Q: A phenylalanine sits in a loop of the target, facing the binder. What proteins are we looking at?

A: The target is a bacterial glutamine ABC transporter ATP-binding protein, and the binder is a three-helix miniprotein of 66 residues. All structures and binding outcomes here come from computation, and none has been measured.

Q: Each variant is compared with the best design so far, the incumbent, beginning with the starting binder. These are the sequences.

Target: MNNNEEKATPVIAVEHLKKTFGKNEVLKDISENVYDGQVICLIGPSGAGKSTFLRCLNLLDKPTAGKVFFEGDELTALDDQNLDQLRQQMGMVFQNFNLFPHKSVLENLKLAPMKVKGMTEEDATQLAQKLLQQVGLADKAEAFPNNLSGGQQQRVAIARALAMNPKVMLFDEPTSALDPEMVGEVLKVMQDLATEGMTMVVVTHEMGFAKNVANQVWFMADGYIQETNSPQEFFAHPQTERAQDFLAKILEA

Starting binder: SIKEEIRENIKKIKKLIKEKNVYLADIWIQETMQLIDEHLGIDDDDDEELEEYKEELEKLQKEAEQ

A model of the two together, with the target as the first chain:
């Protein structure tokens, strides 16, 4: 048995990533790897580029320079059709949970597996019912999105992304629009995914999730990832002045 | 410009709908809606055009779910 971890291909690799909007350099030079089963939390001050970085991973935002790889394939070098085929293996959960309003919860979950992956209706229904149970919404299959709380809608959005059987889940502030009492429901679903070995990259302000669920924290500031460490080390022993200032301000609030 | 990025995204969404890729079409619709929302209220002259793009995205969402 080979004990050398360097032979594993990262699920996502980023090399010298840069993203500029006009004169504004939002991402200046980022190189990092995401490995199978990792749960990464991106944290840092507002305007650090966290959501822009996340959206570059599946090229929703096209990098200005650098390379993005998914399971060894350079996404930044692919034509549109091949890129879209790989994008389907990456789940994305946004802050706003734009479900199809005229379709039931069950119909929202079945649509893409049937239309995109050619799944039979019978198999898609079984998958959707399993996912609803997994996110704690088995009794809501026949409900419509406007009859759900924001927390319930976000759990449906997570289930919808899972229905495509993604290799990695990208979360962009998934609880920021929720009332505080609904946040825990969504975080529990995400924690369960992490426990089951889902590869996850999460932009969040929920420090409890970063501390207790993530196995790495990536601290972003000024267009860079300035620290990568375990949550225990980051919160106890921040290395950079920017991270120290960030954590000090959280205490002052 | 932000309006040029929105127009390019709308072209991509229309292509994905023609290809019957409702999954990616929905993701790009969500991204583009968020982009519009982030820019509403910054320049009043842009707001009318941004709202027209939102209406177009709502129509595209209906098309995608068919």
């Amino acid at each position: 048995m080979n004990n050398n971890e360097e032979k594993a291909t990262p699920v996502i690799a980023v090399e010298h990533l840069k993203k500029t909007f006009g004169k504004n350099e939002v991402l200046k030079d980022i190189s990092e790897n995401v490995y199978d089963g990792q749960v990464i939390c991106l944290i840092g001050p507002s305007g650090a580029g966290k959501s822009t970085f996340l959206r570059c991973l599946n090229l929703l935002d096209k990098p200005t320079a650098g390379k993005v790889f998914f399971e060894g394939d350079e996404l930044t070098a692919l034509d549109d059709q091949n890129l879209d085929q790989l994008r389907q293996q990456m789940g994305m959960v946004f802050q706003n949970f734009n479900l199809f309003p005229h379709k039931s919860v069950l119909e929202n979950l079945k649509l893409a597996p049937m239309k995109v992956k050619g799944m039979t209706e019978e198999d898609a229904t079984q998958l959707a019912q399993k996912l609803l149970q997994q996110v704690g919404l088995a009794d809501k299959a026949e409900a419509f999105p406007n009859n759900l709380s924001g927390g319930q809608q976000q759990r449906v959005a997570i289930a919808r992304a899972l229905a495509m059987n993604p290799k990695v889940m990208l979360f962009d502030e998934p609880t920021s629009a929720l009332d505080p009492e609904m946040v825990g429901e969504v975080l529990k679903v995400m924690q369960d995914l992490a426990t089951e070995g889902m590869t996850m990259v999460v932009v969040t302000h929920e420090m409890g999730f970063a501390k207790n669920v993530a196995n790495q924290v990536w601290f972003m500031a000024d267009g860079y990832i300035q620290e990568t460490n375990s949550p225990q080390e980051f919160f106890a022993h921040p290395q950079t002045e920017r991270a120290q200032d960030f954590l000090a301000k959280i205490l002052e609030a | 410009s932000i309006k040029e990025e929105i127009r390019e995204n709308i072209k991509k969404i229309k292509k994905l709908i023609k290809e019957k890729n409702v999954y990616l079409a929905d993701i790009w619709i969500q991204e583009t809606m968020q982009l519009i929302d982030e820019h509403l209220g910054i320049d009043d002259d842009d707001d009318e055009e941004l709202e027209e793009y939102k209406e177009e995205l709502e129509k595209l969402q209906k098309e995608a779910e068919q």

What does Ile29Asn do in the binder's second helix?

A: It comes out level in the prediction. Isoleucine and asparagine both just graze target Asn98, so this position seems peripheral. The incumbent stays.

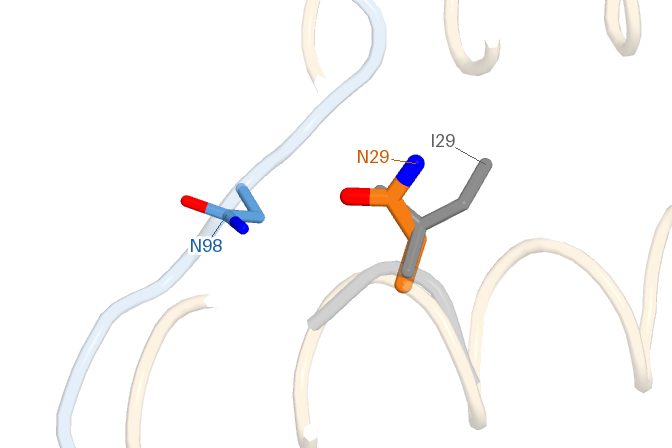
Ile29Asn beside target Asn98, with the old side chain gray, the new one orange and target residues blue. Only one of the repeated predictions is pictured each time, with dashes for its possible hydrogen bonds; some don't hold up in repeat predictions, and the text doesn't count them.

Q: What about Leu16Ala + Asn21Met + Asp37Pro?

A: The variant falls far behind in the prediction, with no reliable placement on the target. In the incumbent, binder Asn21 hydrogen-bonds to target Gln88 from a loop, while Leu16 and Asp37 only brush the target. Methionine lacks asparagine's amide, and proline could disrupt the second helix, but neither can be singled out.

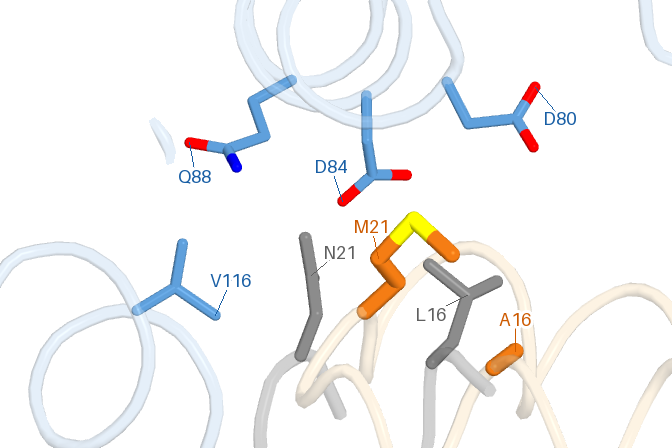
Asn21Met and Leu16Ala with target Asp80, Asp84, Gln88 and Val116.

Q: And Leu24Glu + Asp26Pro + Ile29Glu, all in the second helix?

A: That is far inferior by the score. Binder Leu24 packs against target Asp84, Arg87 and Gln88; glutamate pairs with Arg87 but also brings its negative charge close to Asp84. Proline gives up Asp26's packing on target Phe100 and its salt bridge to Arg160, and binder Glu29 finds no steady partner. Hydrogen bonds to target Gln88 and the Met90 backbone also disappear, and new contacts from the first helix evidently do not compensate.

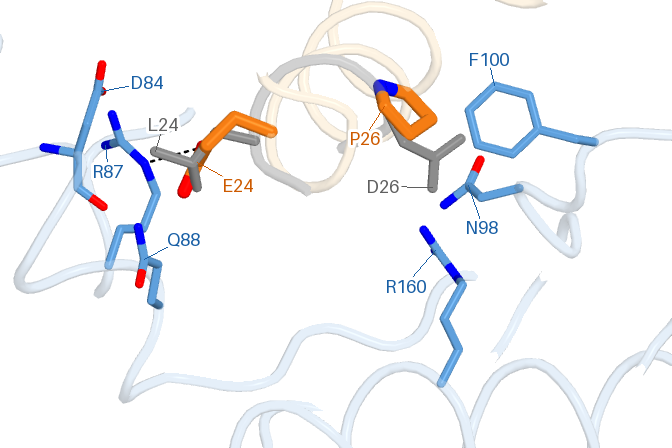
Leu24Glu and Asp26Pro with target Asp84, Arg87, Gln88, Asn98, Phe100 and Arg160.

Q: How does Lys12Asp + Gln34Tyr + Glu65Ile fare?

A: It is expected to reduce affinity greatly, and no dependable pose emerges. Binder Lys12, in the first helix, forms salt bridges with target Asp80 and Asp84, so reversing its charge is a plausible cause. The variant also replaces Gln34, a light contact, and Glu65, which rests on target Phe100 and Lys103, so the cause remains uncertain.

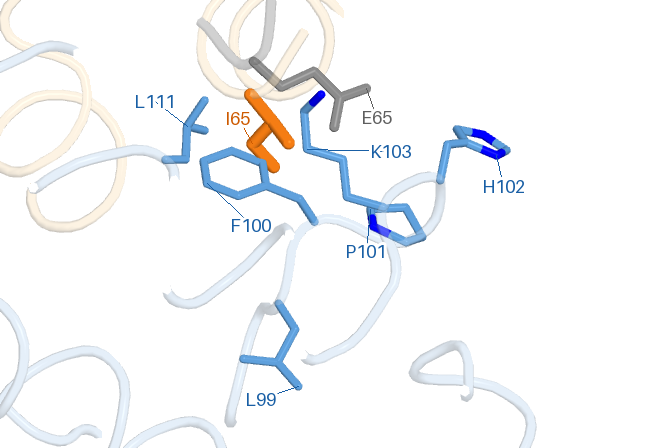
Glu65Ile laid onto the incumbent's pose, with target Leu99, Phe100, Pro101, His102, Lys103 and Leu111.

Q: What happens with Asp26Lys alone?

A: It lands far behind in the prediction and cannot be placed with confidence. Binder Asp26 lies against target Phe100 and pairs with Arg160. Lysine would put a long, positively charged side chain near that arginine, probably turning attraction into repulsion.

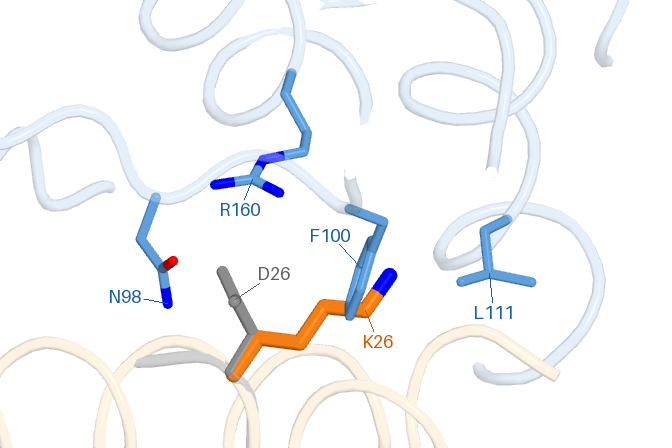
Asp26Lys laid onto the incumbent's pose, with target Asn98, Phe100, Leu111 and Arg160.

Q: And Gln66Asn, at the binder's C-terminus?

A: Predicted affinity is about unchanged. Both residues hydrogen-bond to target Lys115 through their backbone, which likely explains why shortening the side chain matters little. The starting design remains the incumbent.

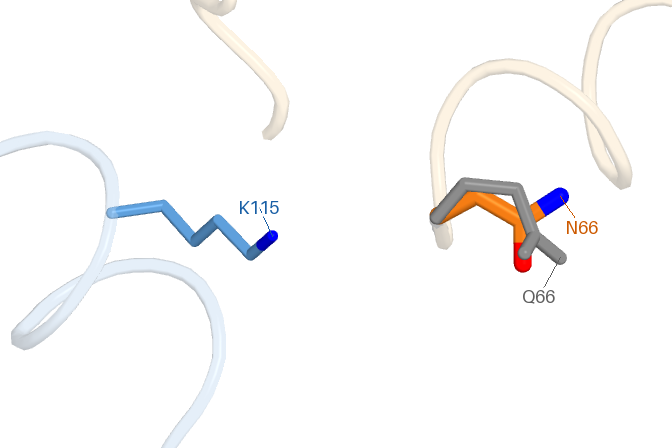
Gln66Asn beside target Lys115.

Q: What does Glu5Asp + Asp26Val + Gln61Phe do, with an edit in each helix?

A: It comes out ahead in the prediction and becomes the incumbent. Binder Gln61 packs only on target Phe100, whereas phenylalanine spreads across Asn98, Leu99 and Phe100. Binder Val26 keeps the Phe100 contact while giving up the salt bridge to Arg160. The shorter Asp5 no longer sits near the like charge of target Asp61. Binder Gln30 also gains hydrogen bonds to target Asn98 and the Asn96 backbone, although Val22 and Tyr23 lose some contacts.

Q: Which edit is responsible?

A: They cannot be separated. A more hydrophobic surface around target Phe100 is a reasonable explanation. The result also suggests that the trouble with lysine at binder position 26 goes beyond losing the salt bridge.

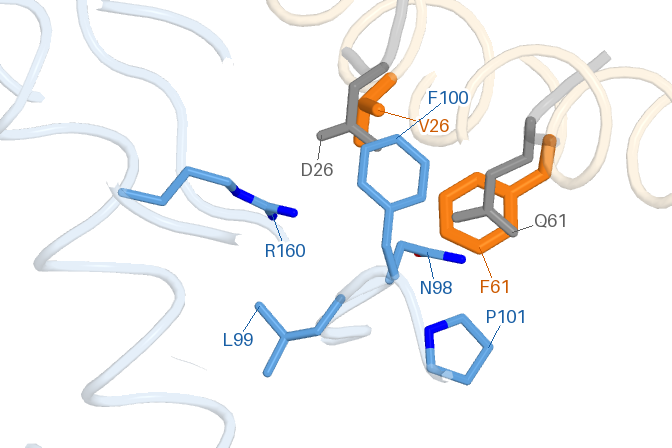
Gln61Phe and Asp26Val with target Asn98, Leu99, Phe100, Pro101 and Arg160.

Q: What about Gln30Lys, in the middle of the second helix?

A: By the score, it is far inferior. Lysine still packs on target Phe94 and Asn98, but loses the glutamine's hydrogen bonds to Asn98 and the backbone of Asn96 and Phe97. An amide can both donate and accept hydrogen bonds, while lysine only donates, so this loop appears to need a matching polar group as well as packing.

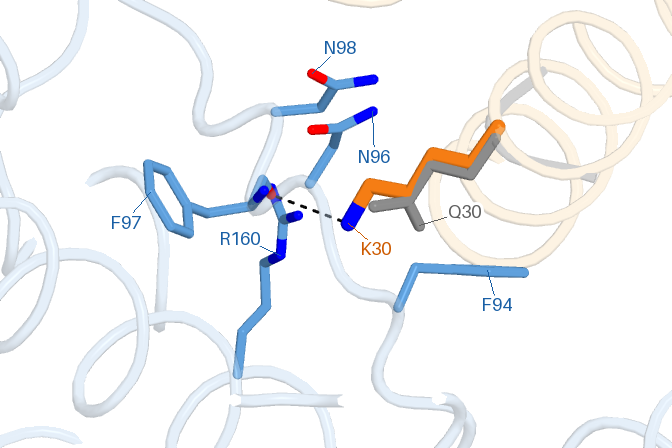
Gln30Lys with target Phe94, Asn96, Phe97, Asn98 and Arg160.

Q: And Leu35Phe, farther along that helix?

A: It ties with the incumbent in the prediction and is not kept. Leucine only skims target Phe21, Arg55 and Asp61, whereas phenylalanine packs against Phe21. Binder Ile27 and Glu31 gain packing and Lys12 loses some, but the added contact brings no clear benefit.

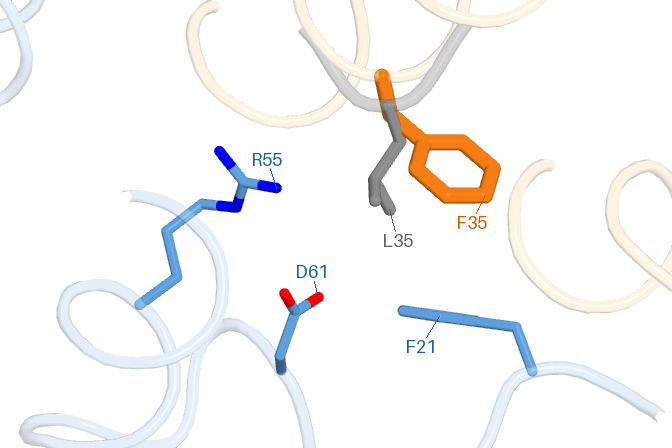
Leu35Phe with target Phe21, Arg55 and Asp61.

Q: How does Ile2Tyr + Glu31Tyr + Glu65Ile compare?

A: It is about equal by the score, so the incumbent stays. Binder Glu31 pairs with target Arg55 but lies near the like charge of Asp61. Tyrosine trades that for hydrogen bonds to Asp61 and the Leu60 backbone. Binder Ile65 retains only target Phe100, losing the glutamate's contacts from Pro101 to Lys103, and Tyr2 has no lasting contact. Gains and losses may cancel. Since Glu65Ile is tolerated here, suspicion in its earlier combination shifts toward Lys12Asp or Gln34Tyr.

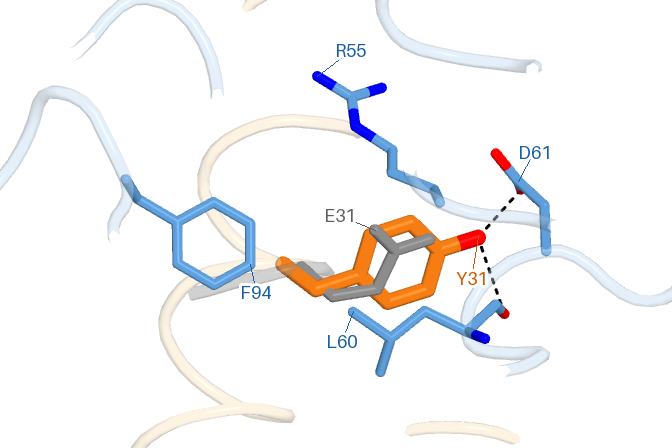
Glu31Tyr with target Arg55, Leu60, Asp61 and Phe94.

Q: What of Lys15Phe + Ile27Ser + Glu38Pro?

A: A large drop in affinity is expected, and the variant has no trustworthy pose. In the incumbent, binder Lys15 pairs with target Asp80, Ile27 packs on Leu60, and Glu38 pairs with Arg55. The edits remove these charges, make a hydrophobic contact small and polar, and put proline in a helix. Any of those could contribute.

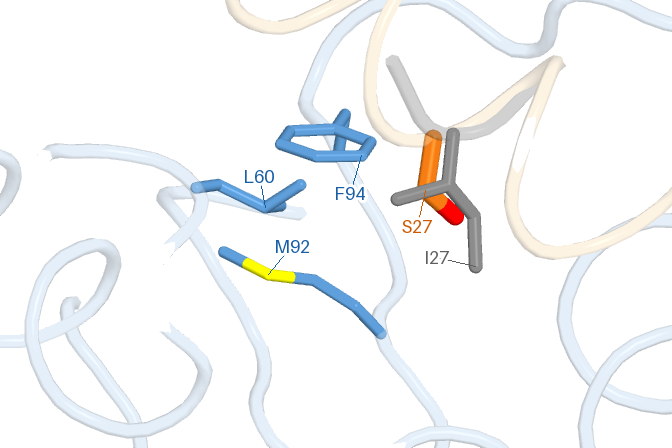
Ile27Ser with target Leu60, Met92 and Phe94.

Q: And Tyr23His + Glu31Ile + Glu65Asp?

A: The prediction puts it far behind. Binder Tyr23 packs on target Gln88, Ala112 and Met164, and the smaller histidine loses Ala112. Binder Ile31 packs on target Arg55, Leu60 and Phe94, with no salt bridge. Binder Asp65 keeps target Phe100 and Lys103 but loses Pro101 and the hydrogen bonds to His102. The previous tyrosine-containing variant loses similar bonds from positions 31 and 65 at no net cost, which makes Tyr23His a suspect, though an unproven one.

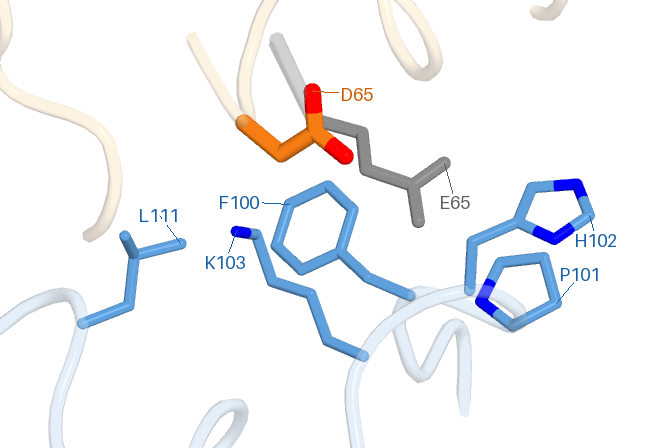
Glu65Asp with target Phe100, Pro101, His102, Lys103 and Leu111.

Q: What does Lys12Arg + Leu35Trp + Phe61Met do?

A: It is expected to reduce affinity. Binder Arg12 keeps the salt bridge to target Asp80 but loses the one to Asp84. Binder Met61 touches target Asn98 and Phe100 without reaching Leu99 as phenylalanine does. Binder Trp35 adds packing on target Phe21 and a hydrogen bond to Asp61, but the losses may outweigh these gains.

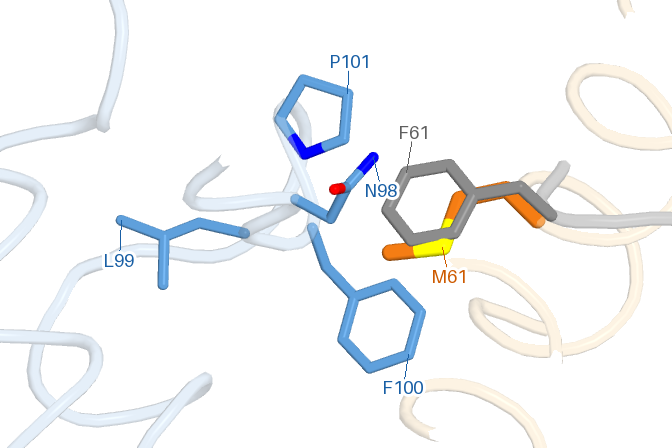
Phe61Met with target Asn98, Leu99, Phe100 and Pro101.

Q: How about Asn21Val + Gln34Lys + Leu35Arg?

A: It is far inferior by the score, with no credible binding pose. In the incumbent, binder Asn21 hydrogen-bonds to target Gln88, and Gln34 to Asp172. Valine cannot make that side-chain bond, and the new positive charges would lie near target Arg55, where repulsion is plausible. Their separate effects are unknown.

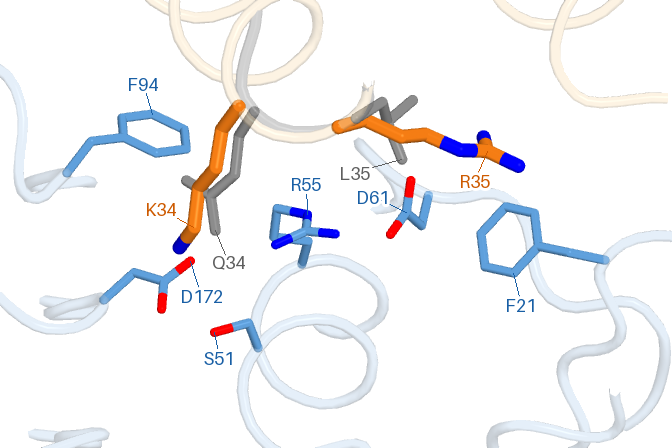
Gln34Lys and Leu35Arg laid onto the incumbent's pose, with target Phe21, Ser51, Arg55, Asp61, Phe94 and Asp172.

Q: What happens with Glu31Gly alone?

A: It is expected to enhance affinity and becomes the incumbent. Glycine gives up the salt bridge to target Arg55 and most of the packing on Leu60 and Phe94, but also removes the negative charge near Asp61. Binder Gln34 now hydrogen-bonds to target Arg55, Asp5 pairs with Lys19, and Ile27 shifts from Leu60 to Met92.

Q: Why would losing a side chain help?

A: Relief of repulsion may contribute, but tyrosine and isoleucine also remove the charge and show no gain in their combinations. The freed space may let neighboring residues settle better, despite glycine's usual cost to a helix.

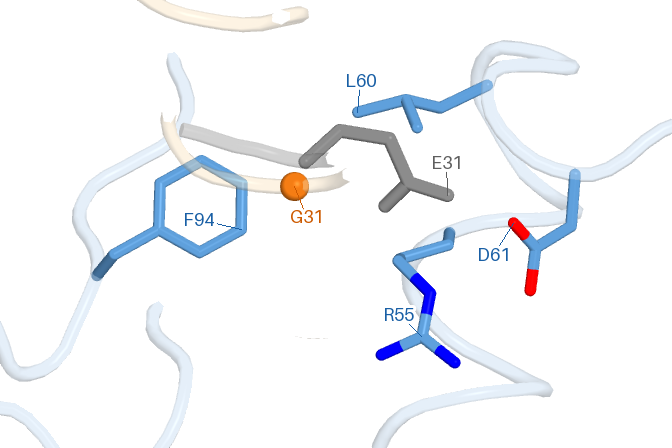
Glu31Gly with target Arg55, Leu60, Asp61 and Phe94.

Q: And Trp28Tyr, in the same helix?

A: The prediction has it roughly even, and it is not adopted. Both rings pack on target Leu60 and Arg87. Tyrosine adds a hydrogen bond to Arg87, while binder Ile27 regains target Leu60 and loses Phe94. Either aromatic residue seems to serve.

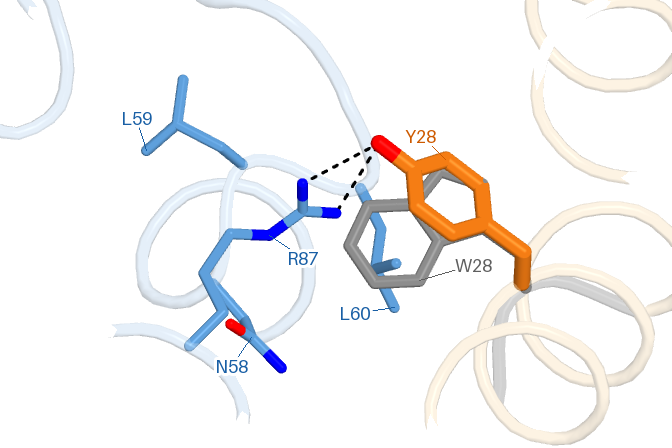
Trp28Tyr with target Asn58, Leu59, Leu60 and Arg87.

Q: Which design is best overall?

A: The one carrying Glu5Asp + Asp26Val + Glu31Gly + Gln61Phe. It comes out far ahead of the start in the prediction, with a confidently modelled interface.

Its sequence: SIKEDIRENIKKIKKLIKEKNVYLAVIWIQGTMQLIDEHLGIDDDDDEELEEYKEELEKLFKEAEQ

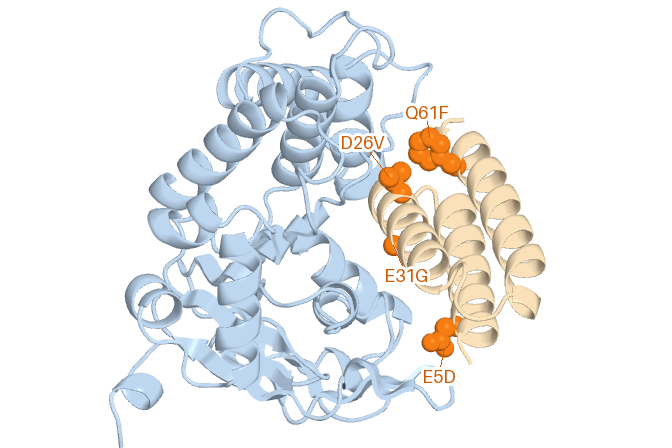
The whole final complex, with the target pale blue, the binder pale orange and side chains that differ from the start as orange spheres.

Q: What does this target want from a binder?

A: The predictions favor hydrophobic cover for target Phe100, from binder Val26 and Phe61, with Glu65 along the same loop. They favor an amide at binder position 30, bonding to the target's Asn96 to Asn98 stretch, and glycine at 31, beside target Arg55 and Asp61.

Binder Tyr23, Leu24, Ile27 and an aromatic residue at 28 supply further packing. Lys12 and Lys15 meet the target's acidic Asp80 and Asp84 patch, Asn21 bonds to target Gln88, and Gln34 and Glu38 engage target Arg55. Most of these assignments rest on contacts and combined edits, so they are less certain.

The clearest thing the predictions disfavor is lysine at binder position 26 or 30. With weaker evidence, they also argue against proline in the second helix, a negative charge at 12 and positive charges at 34 and 35.